An exposed β-strand poses a mixed chemical problem for an antibody: its backbone offers hydrogen bonds, while the side chains around it alternate between greasy and charged. The target here was such a surface on a cupin from Polynucleobacter.

Target sequence: MNKDRFLQELSRLGYPDPVEVTQPPGGHLDSHTHPFAVRALVVDGYIEIESQDGLRKYEAGDMFELAYEQSHSEAYGPTGVKYLASRKK

Starting Fv: VH: EVQLVQSGAEVKKPGSSVKVSCKASGGTLEVFTYSWVRQAPGQGLEWMGGYRRIRRTANYAQKFQGRVTITADESTSTAYMELSSLRSEDTAVYYCARMDRFITYDPGDTEIKHYYWGQGTLVTVSS VL: DIQMTQSPSSLSASVGDRVTITCRASQSIDDDLNWYQQKPGKAPKLLIYDATTLQSGVPSRFSGSGSGTDFTLTISSLQPEDFATYYCQQDDEKYSTFGQGTKLEIK

The predicted pose of the binder on its target:
Amino acid sequence: MNKDRFLQELSRLGYPDPVEVTQPPGGHLDSHTHPFAVRALVVDGYIEIESQDGLRKYEAGDMFELAYEQSHSEAYGPTGVKYLASRKK
Amino acid sequence: EVQLVQSGAEVKKPGSSVKVSCKASGGTLEVFTYSWVRQAPGQGLEWMGGYRRIRRTANYAQKFQGRVTITADESTSTAYMELSSLRSEDTAVYYCARMDRFITYDPGDTEIKHYYWGQGTLVTVSS
Amino acid sequence: DIQMTQSPSSLSASVGDRVTITCRASQSIDDDLNWYQQKPGKAPKLLIYDATTLQSGVPSRFSGSGSGTDFTLTISSLQPEDFATYYCQQDDEKYSTFGQGTKLEIK
């Protein structure tokens, strides 16, 4: 998915403008939740997300979403990850 | 650190237009906004409009709709504000400002905002 | 456009005083509220963003509170360098509005 289409989807779904997220090489976050739903587009590196739905890998051009308060953990590739994230409360 | 440097002071005649530039140096984020804010002598701050980089769109205060145009040139990292049909009441210092938004190294996904202001540009409208 | 009303328009205070300035929005703005300090001849200086978050480098005697429509800036112990004009600003992703300002003068 390209950035323009991602931004169009955010507007259609009532998601706010995204913020840029950068995470470190080889880093991780243990299981946690957010008080918001997430729609995100990976622009560099990759992120692995583990949830009840299993482990999924998202690379540049891939989109992922997290439901409101969805429990998940995160791990980042050897160059880290950069993604655009819209957070809907 | 982002630094904002504005173009120099201008003296204009009523009915003409002015275009003020604001050059940003530093900063690499794509998620930011420019704002244009003016202050007439002895008066308060007045927001004129803003530009969202991620959407490449401008929004304007109702008072200035139709007279103000805000643009940006990404290749030169420069924002512009043009005000047309100038009147003596438009005599003011014109500021550009920039707000950068990002998240890094944060398990709570806490959003960080950094705000930057230019030095201001005096525009004097006199006959 | 959203309107922002500051109160008071001016006040006099002494060094060491606790000072509060209020700002009311014409409709709910959640926490999209900034506070600025401005001295004559200078650009505004951000003190607080998102109603309560202190900007880096701003002294801890400054604090912000409120959400929705009613917001307060507090200076816990006034210093000589705090005599200035203070502005609130509603600032969302598309639009913004400043309050009229509050001039804080030395008594």

Structures and binding changes alike came from computational prediction, with nothing measured at the bench. Numbering runs sequentially along each chain; antibody residues carry VH or VL, and all others are the target's.

At the outset, CDR-H3 lay along the Val19–Thr22 strand and reached His34 and Arg87, while CDR-H2 covered Leu7 and Asp17.

## Round 1

VH R55M/T104L/E111D came first. VH Arg55 had touched Leu7, hydrogen-bonded to its backbone and to Ser11, and paired with Asp17. VH Thr104 had grazed Thr22, and VH Glu111 had met Val19 and Arg87.

Here the swaps raised predicted binding, and the design became the incumbent. VH Met55 lay against Leu7 and Asp17, VH Leu104 and Tyr105 settled onto Thr22, and VH Asp111 kept the Arg87 salt bridge. Added packing plausibly outweighed the lost polar bonds.

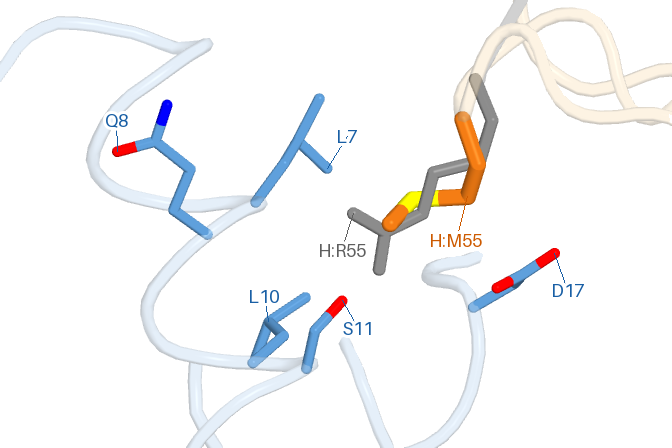
VH R55M near Leu7, Ser11 and Asp17, with the old side chain gray, the new one orange and target residues blue. Each close-up shows one of several predicted models, with close polar atoms joined by dashes; the text follows the consensus of the predictions, so the two can differ.

## Round 2

VH E30Y/I103S/L104H replaced the Lys3 salt bridge of VH Glu30, the Thr22 contact of VH Leu104, and VH Ile103, which covered Val19 and Val21 and paired its backbone with Glu20 and Thr22.

The computed change in binding was a large decrease. VH Tyr30 found Glu20, Val43 and Leu84, but VH Ser103 left both valines and the backbone bonds to Thr22 vanished, suggesting that the strand pairing had frayed.

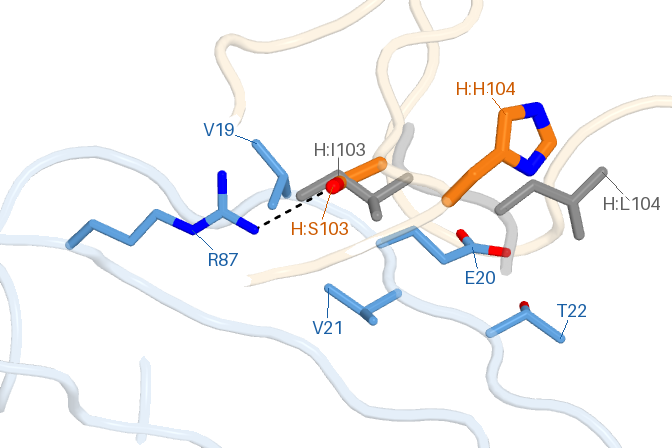
VH I103S/L104H beside Val19, Val21 and Thr22.

## Round 3

In VH F102Y/D109L, VH Phe102 had only skimmed Val19 and Glu20, while VH Asp109 had hydrogen-bonded to His34 and, through its backbone, Arg87.

The prediction flagged an affinity gain, making this the incumbent. VH Tyr102 stayed peripheral, but VH Leu109 nestled against Val21, His34 and Phe36, keeping the backbone bond. That largely nonpolar patch probably suited leucine better than a carboxylate. VL Glu93 also engaged Pro16 and Asp17.

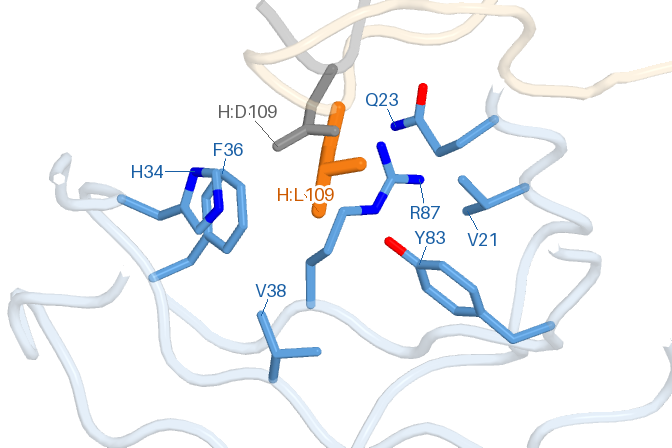
VH D109L among Val21, His34 and Phe36.

## Round 4

VH D106A came with VL E93L. VH Asp106 had bonded to Gln23 through its backbone; VL Glu93 had touched Pro16 and bonded to Asp17's backbone despite their like charges.

Here predicted binding held about steady, and the incumbent stayed. VH Ala106 kept the bond, VL Leu93 disengaged, and VH Arg101 reached the Asp17 and Pro18 backbone. Neither acidic side chain appeared essential.

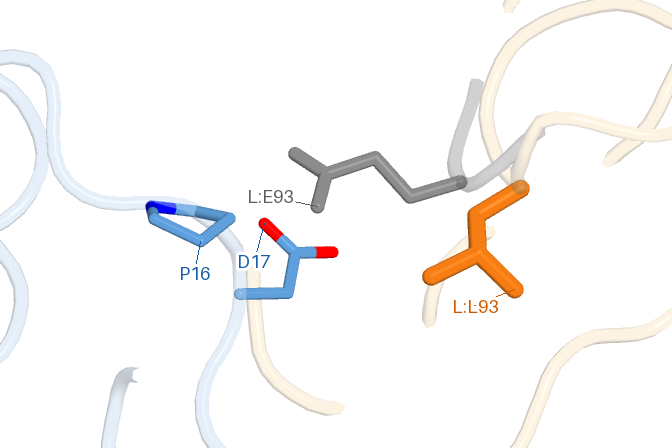
VL E93L near Pro16 and Asp17.

## Round 5

VH I103N/G108T/L109G altered the two aliphatic residues on Val21, plus VH Gly108, which brushed His34 and Phe36.

Computed binding fell steeply. The backbone bonds at VH 103 and 109 survived, but VH Asn103 lost Val19, VH Gly109 lost all packing, and VH Thr108 added little. Backbone bonding apparently could not replace nonpolar burial.

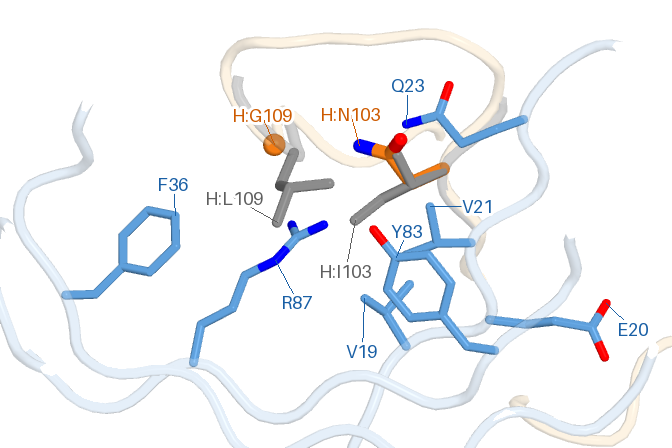
VH I103N/L109G near Val19, Val21 and Phe36.

## Round 6

VH M55Y/I103Q and VL E93P changed the residues resting on Leu7, the two valines and Pro16–Asp17, respectively.

The model flagged a large affinity loss. VH Tyr55 spread over Leu7, Asp17 and Pro18, while VL Pro93 hardly reached the target. VH Gln103 bonded to Arg87 but left Val19, and VH Leu109 slipped off Val21, so poorer valine coverage was a likely cause.

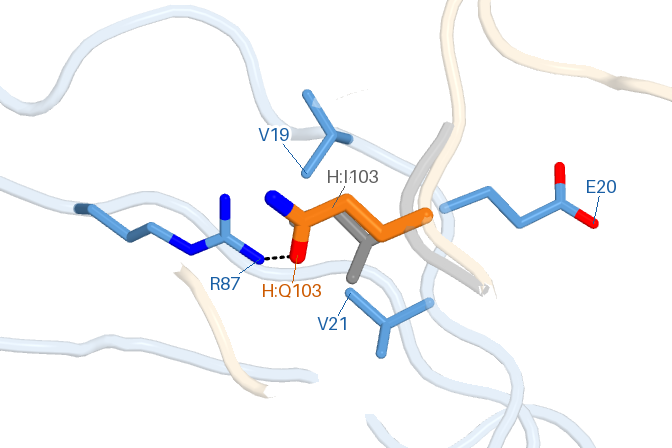
VH I103Q beside Val19, Val21 and Arg87.

## Round 7

VH Y102R/Y105L/D106S took in the peripheral VH Tyr102, the Gln23-bonded VH Asp106, and VH Tyr105, which lay along Thr22, Gln23 and Pro24 with a backbone bond to Thr22.

Here predicted binding dropped sharply. All three new residues made only glancing contact, and VH Leu104 and Leu109 left Thr22 and Val21. The loop seemed to have shifted off the strand's end.

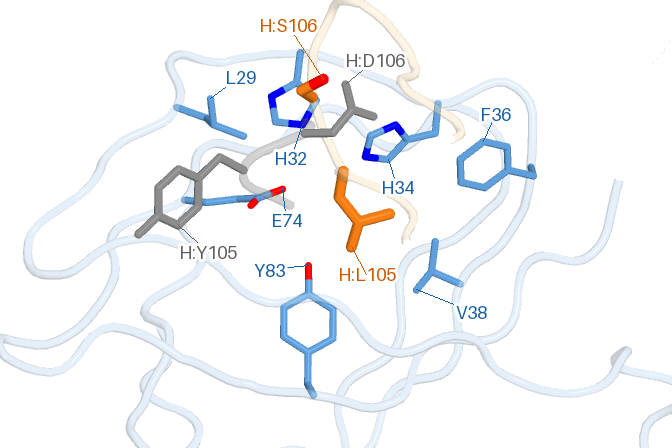
VH Y105L/D106S near Leu29, His32 and His34, with the old binder laid onto the new pose.

## Round 8

In VH R56D/Y105W/P107G, VH Arg56 had made no lasting contact, VH Tyr105 had followed Thr22–Pro24, and VH Pro107 had rested on Leu29.

The computed change was a large decrease. VH Asp56 stayed clear, VH Trp105 lost the Thr22 backbone bond, and VH Gly107 only brushed Leu29 and His34. A bulkier ring and a floppier turn may have unseated the loop.

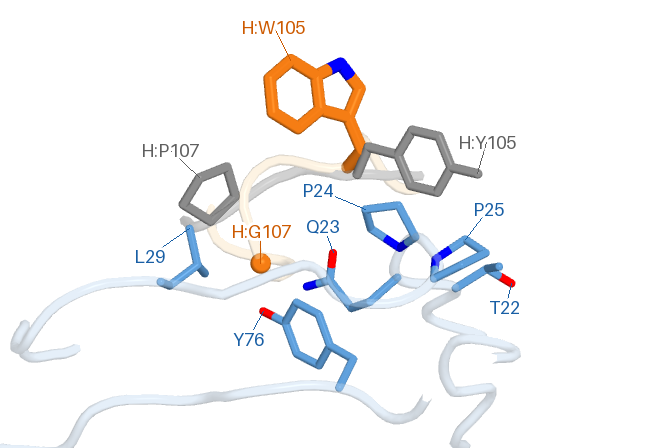
VH Y105W/P107G near Thr22, Pro24 and Leu29.

## Round 9

VH M55S/I103Y/P107M replaced the side chains touching Leu7, the two valines and Leu29.

The prediction flagged a severe affinity loss. No reliable binding geometry emerged, so contacts could not explain it.

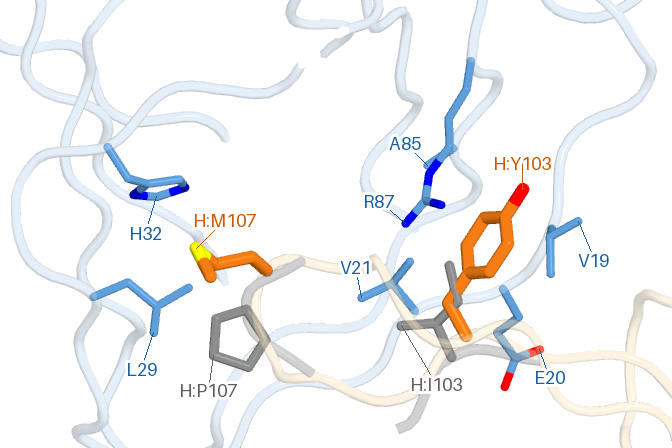
VH I103Y/P107M with Val19, Val21 and Leu29.

## Round 10

VH I103Y/Y105L and VL E93L changed both strand-pairing residues and the light chain's contact with Pro16 and Asp17.

Here predicted binding was much lower. VH Tyr103 still covered both valines and bonded to Arg87, but neither it nor VH Leu105 paired with the strand, and VL Leu93 disengaged. Covering the valines seemed insufficient without the backbone pairing.

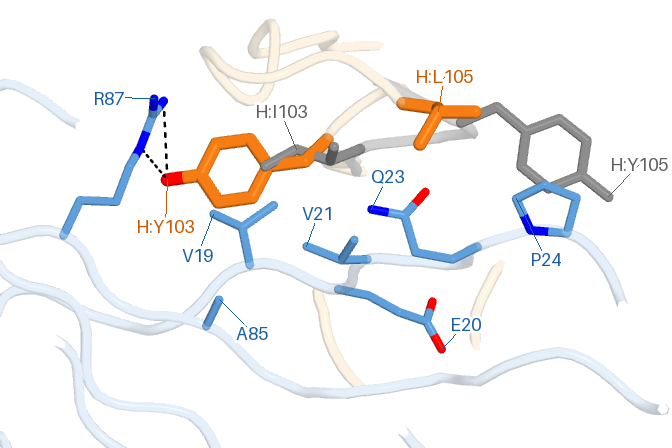
VH I103Y/Y105L along Val19, Val21 and Gln23.

## Round 11

VH P107Y/G108N altered the turn, where proline touched Leu29 and glycine skimmed His34 and Phe36.

Computed binding was essentially unchanged, and the incumbent stayed. VH Tyr107 took over on Leu29 and VH Asn108 remained marginal, suggesting that the turn did not strictly need proline or glycine.

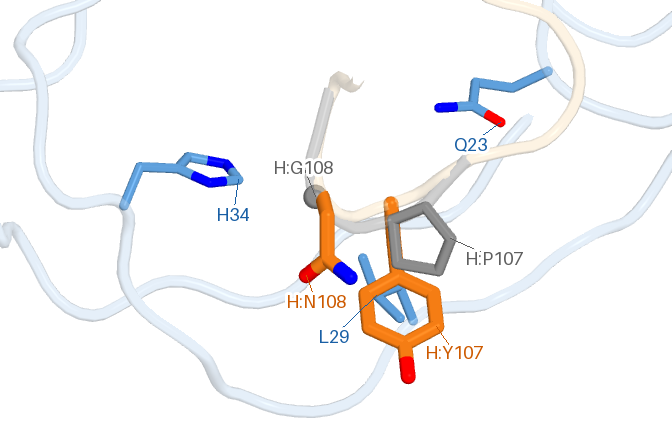
VH P107Y/G108N near Leu29 and His34.

## Round 12

VH Y105E/D106N replaced the ring along Thr22–Pro24 and the aspartate bonded to Gln23.

The model flagged no real affinity change, so the swaps were not kept. VH Glu105 retained the Thr22 backbone bond and Pro24 contact, while VH Asn106 lost its bond. Backbone position at VH 105 apparently mattered more than aromaticity.

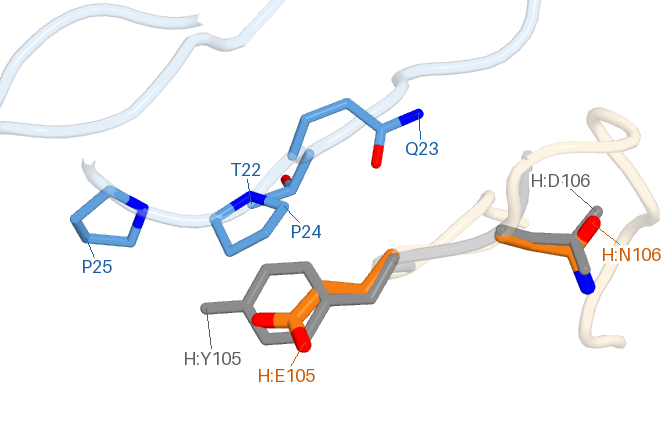
VH Y105E/D106N beside Thr22, Gln23 and Pro24.

## Round 13

VH Y105F/D106E revisited the same pair on Thr22–Pro24.

Here the swaps lowered predicted binding. VH Phe105 kept all the tyrosine's contacts, and VH Glu106 lost the Gln23 bond. Round 12 had tolerated that loss, so the contacts left this result unexplained.

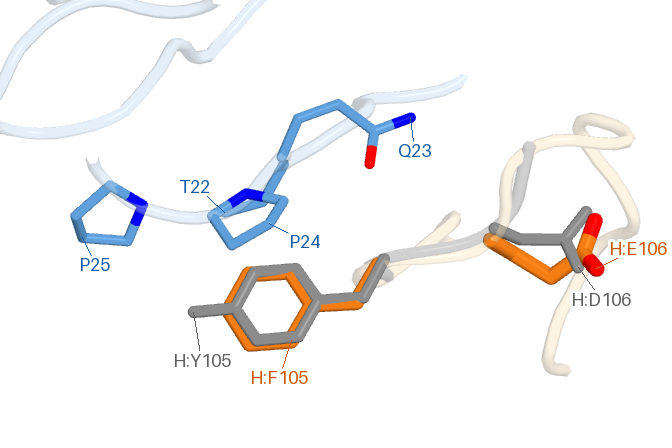
VH Y105F/D106E beside Thr22, Gln23 and Pro24.

## Round 14

VH R52G/D106Y changed VH Arg52, salt-bridged to Asp17, and the Gln23-bonded VH Asp106.

The computed change was a large decrease. VH Tyr106 gained Leu29 and His34, but VH Leu109 lost Val21 and His34, and both VH Gly52 and Ile54 were off Asp17. The missing salt bridge, crowding by tyrosine, or both could have been responsible.

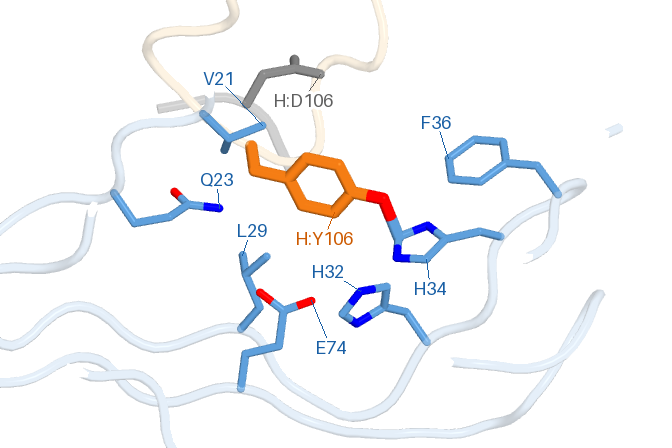
VH D106Y among Gln23, Leu29 and His34.

## Round 15

In VH I54S/G108R, VH Ile54 had spanned Leu7, Asp17 and Pro18, and VH Gly108 had grazed His34 and Phe36.

The prediction flagged an affinity loss. VH Ser54 held only Pro18, VH Arg108 found no partner, and VH Met55 and Leu109 left Leu7 and Val21. Uncovering those nonpolar residues probably cost more than a new salt bridge from VH Arg56 to Asp4 returned.

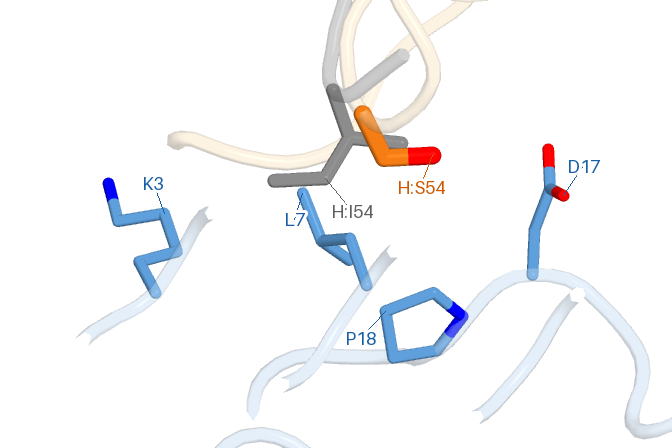
VH I54S near Leu7, Asp17 and Pro18.

## Round 16

VH L104T/L109D/Y115F reverted the leucines on Thr22 and on Val21, His34 and Phe36, and changed the noncontacting VH Tyr115.

Here predicted binding fell a long way. VH Thr104 and Asp109 hydrogen-bonded to the Thr22 backbone and His34, but the packing disappeared, and VH Phe115 touched nothing. This supported a role for the leucines without separating them.

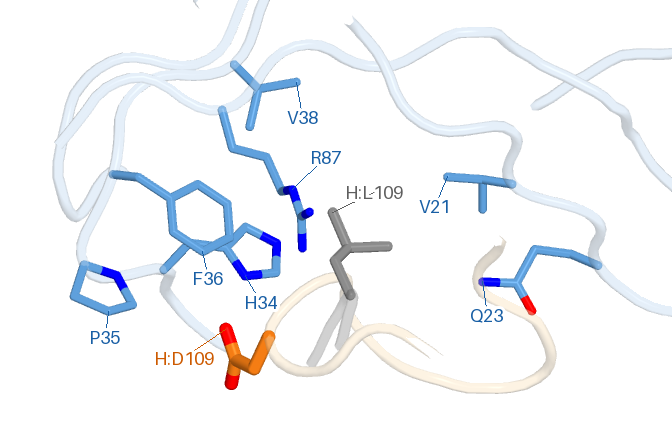
VH L109D among Val21, His34 and Phe36.

## Round 17

VH L109R/T110V/D111V replaced the leucine on Val21, His34 and Phe36, a threonine grazing Arg87, and the aspartate paired with Arg87.

Computed binding decreased. VH Arg109 kept His34 and paired with Glu74 but abandoned Val21 and Phe36, while neither new valine engaged appreciably. The new salt bridge seemingly could not repay the lost packing and Arg87 pairing.

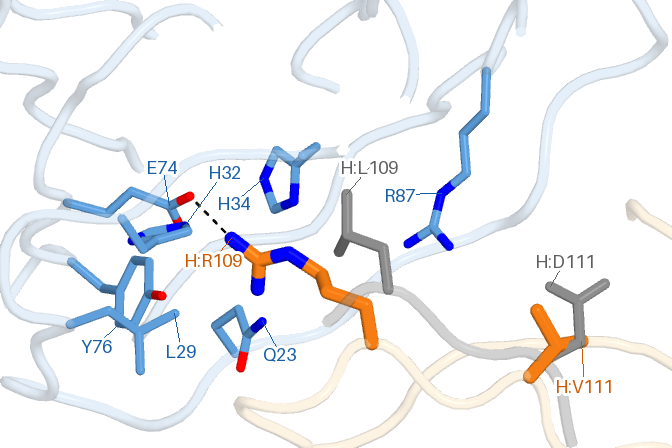
VH L109R/D111V near His34, Glu74 and Arg87.

## What this target wants

The best design was the round 3 incumbent, carrying VH R55M/F102Y/T104L/D109L/E111D, with a confidently modelled interface and predicted binding far above the start.

Final Fv: VH: EVQLVQSGAEVKKPGSSVKVSCKASGGTLEVFTYSWVRQAPGQGLEWMGGYRRIMRTANYAQKFQGRVTITADESTSTAYMELSSLRSEDTAVYYCARMDRYILYDPGLTDIKHYYWGQGTLVTVSS VL: DIQMTQSPSSLSASVGDRVTITCRASQSIDDDLNWYQQKPGKAPKLLIYDATTLQSGVPSRFSGSGSGTDFTLTISSLQPEDFATYYCQQDDEKYSTFGQGTKLEIK

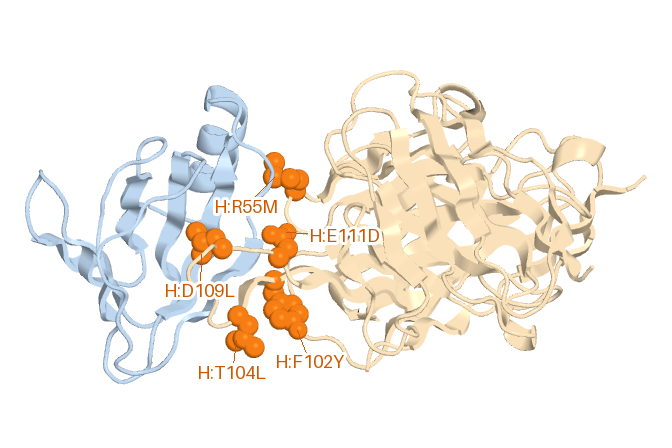
The final complex, with the target pale blue, the binder pale orange and side chains changed from the start as orange spheres.

The predictions favored a CDR-H3 whose backbone paired with Glu20 and Thr22 through VH 103 and 105, flanked by aliphatic side chains: VH Ile103 over Val19 and Val21, VH Leu104 on Thr22, and VH Leu109 against Val21, His34 and Phe36. They also favored nonpolar cover for Leu7 from VH Ile54 and Met55, and charge partners at the rim: VH Glu30 for Lys3, VH Arg52 for Asp17 and VH Asp111 for Arg87. Because swaps always came in groups, these assignments remain inferences.

VH 106–108 and VL 93 accepted some replacements. The predictions disfavored designs with polar residues or tyrosine at VH 103, glycine or a charge at VH 109, or leucine or tryptophan at VH 105, and generally those that gained polar contacts at the expense of nonpolar packing or strand pairing.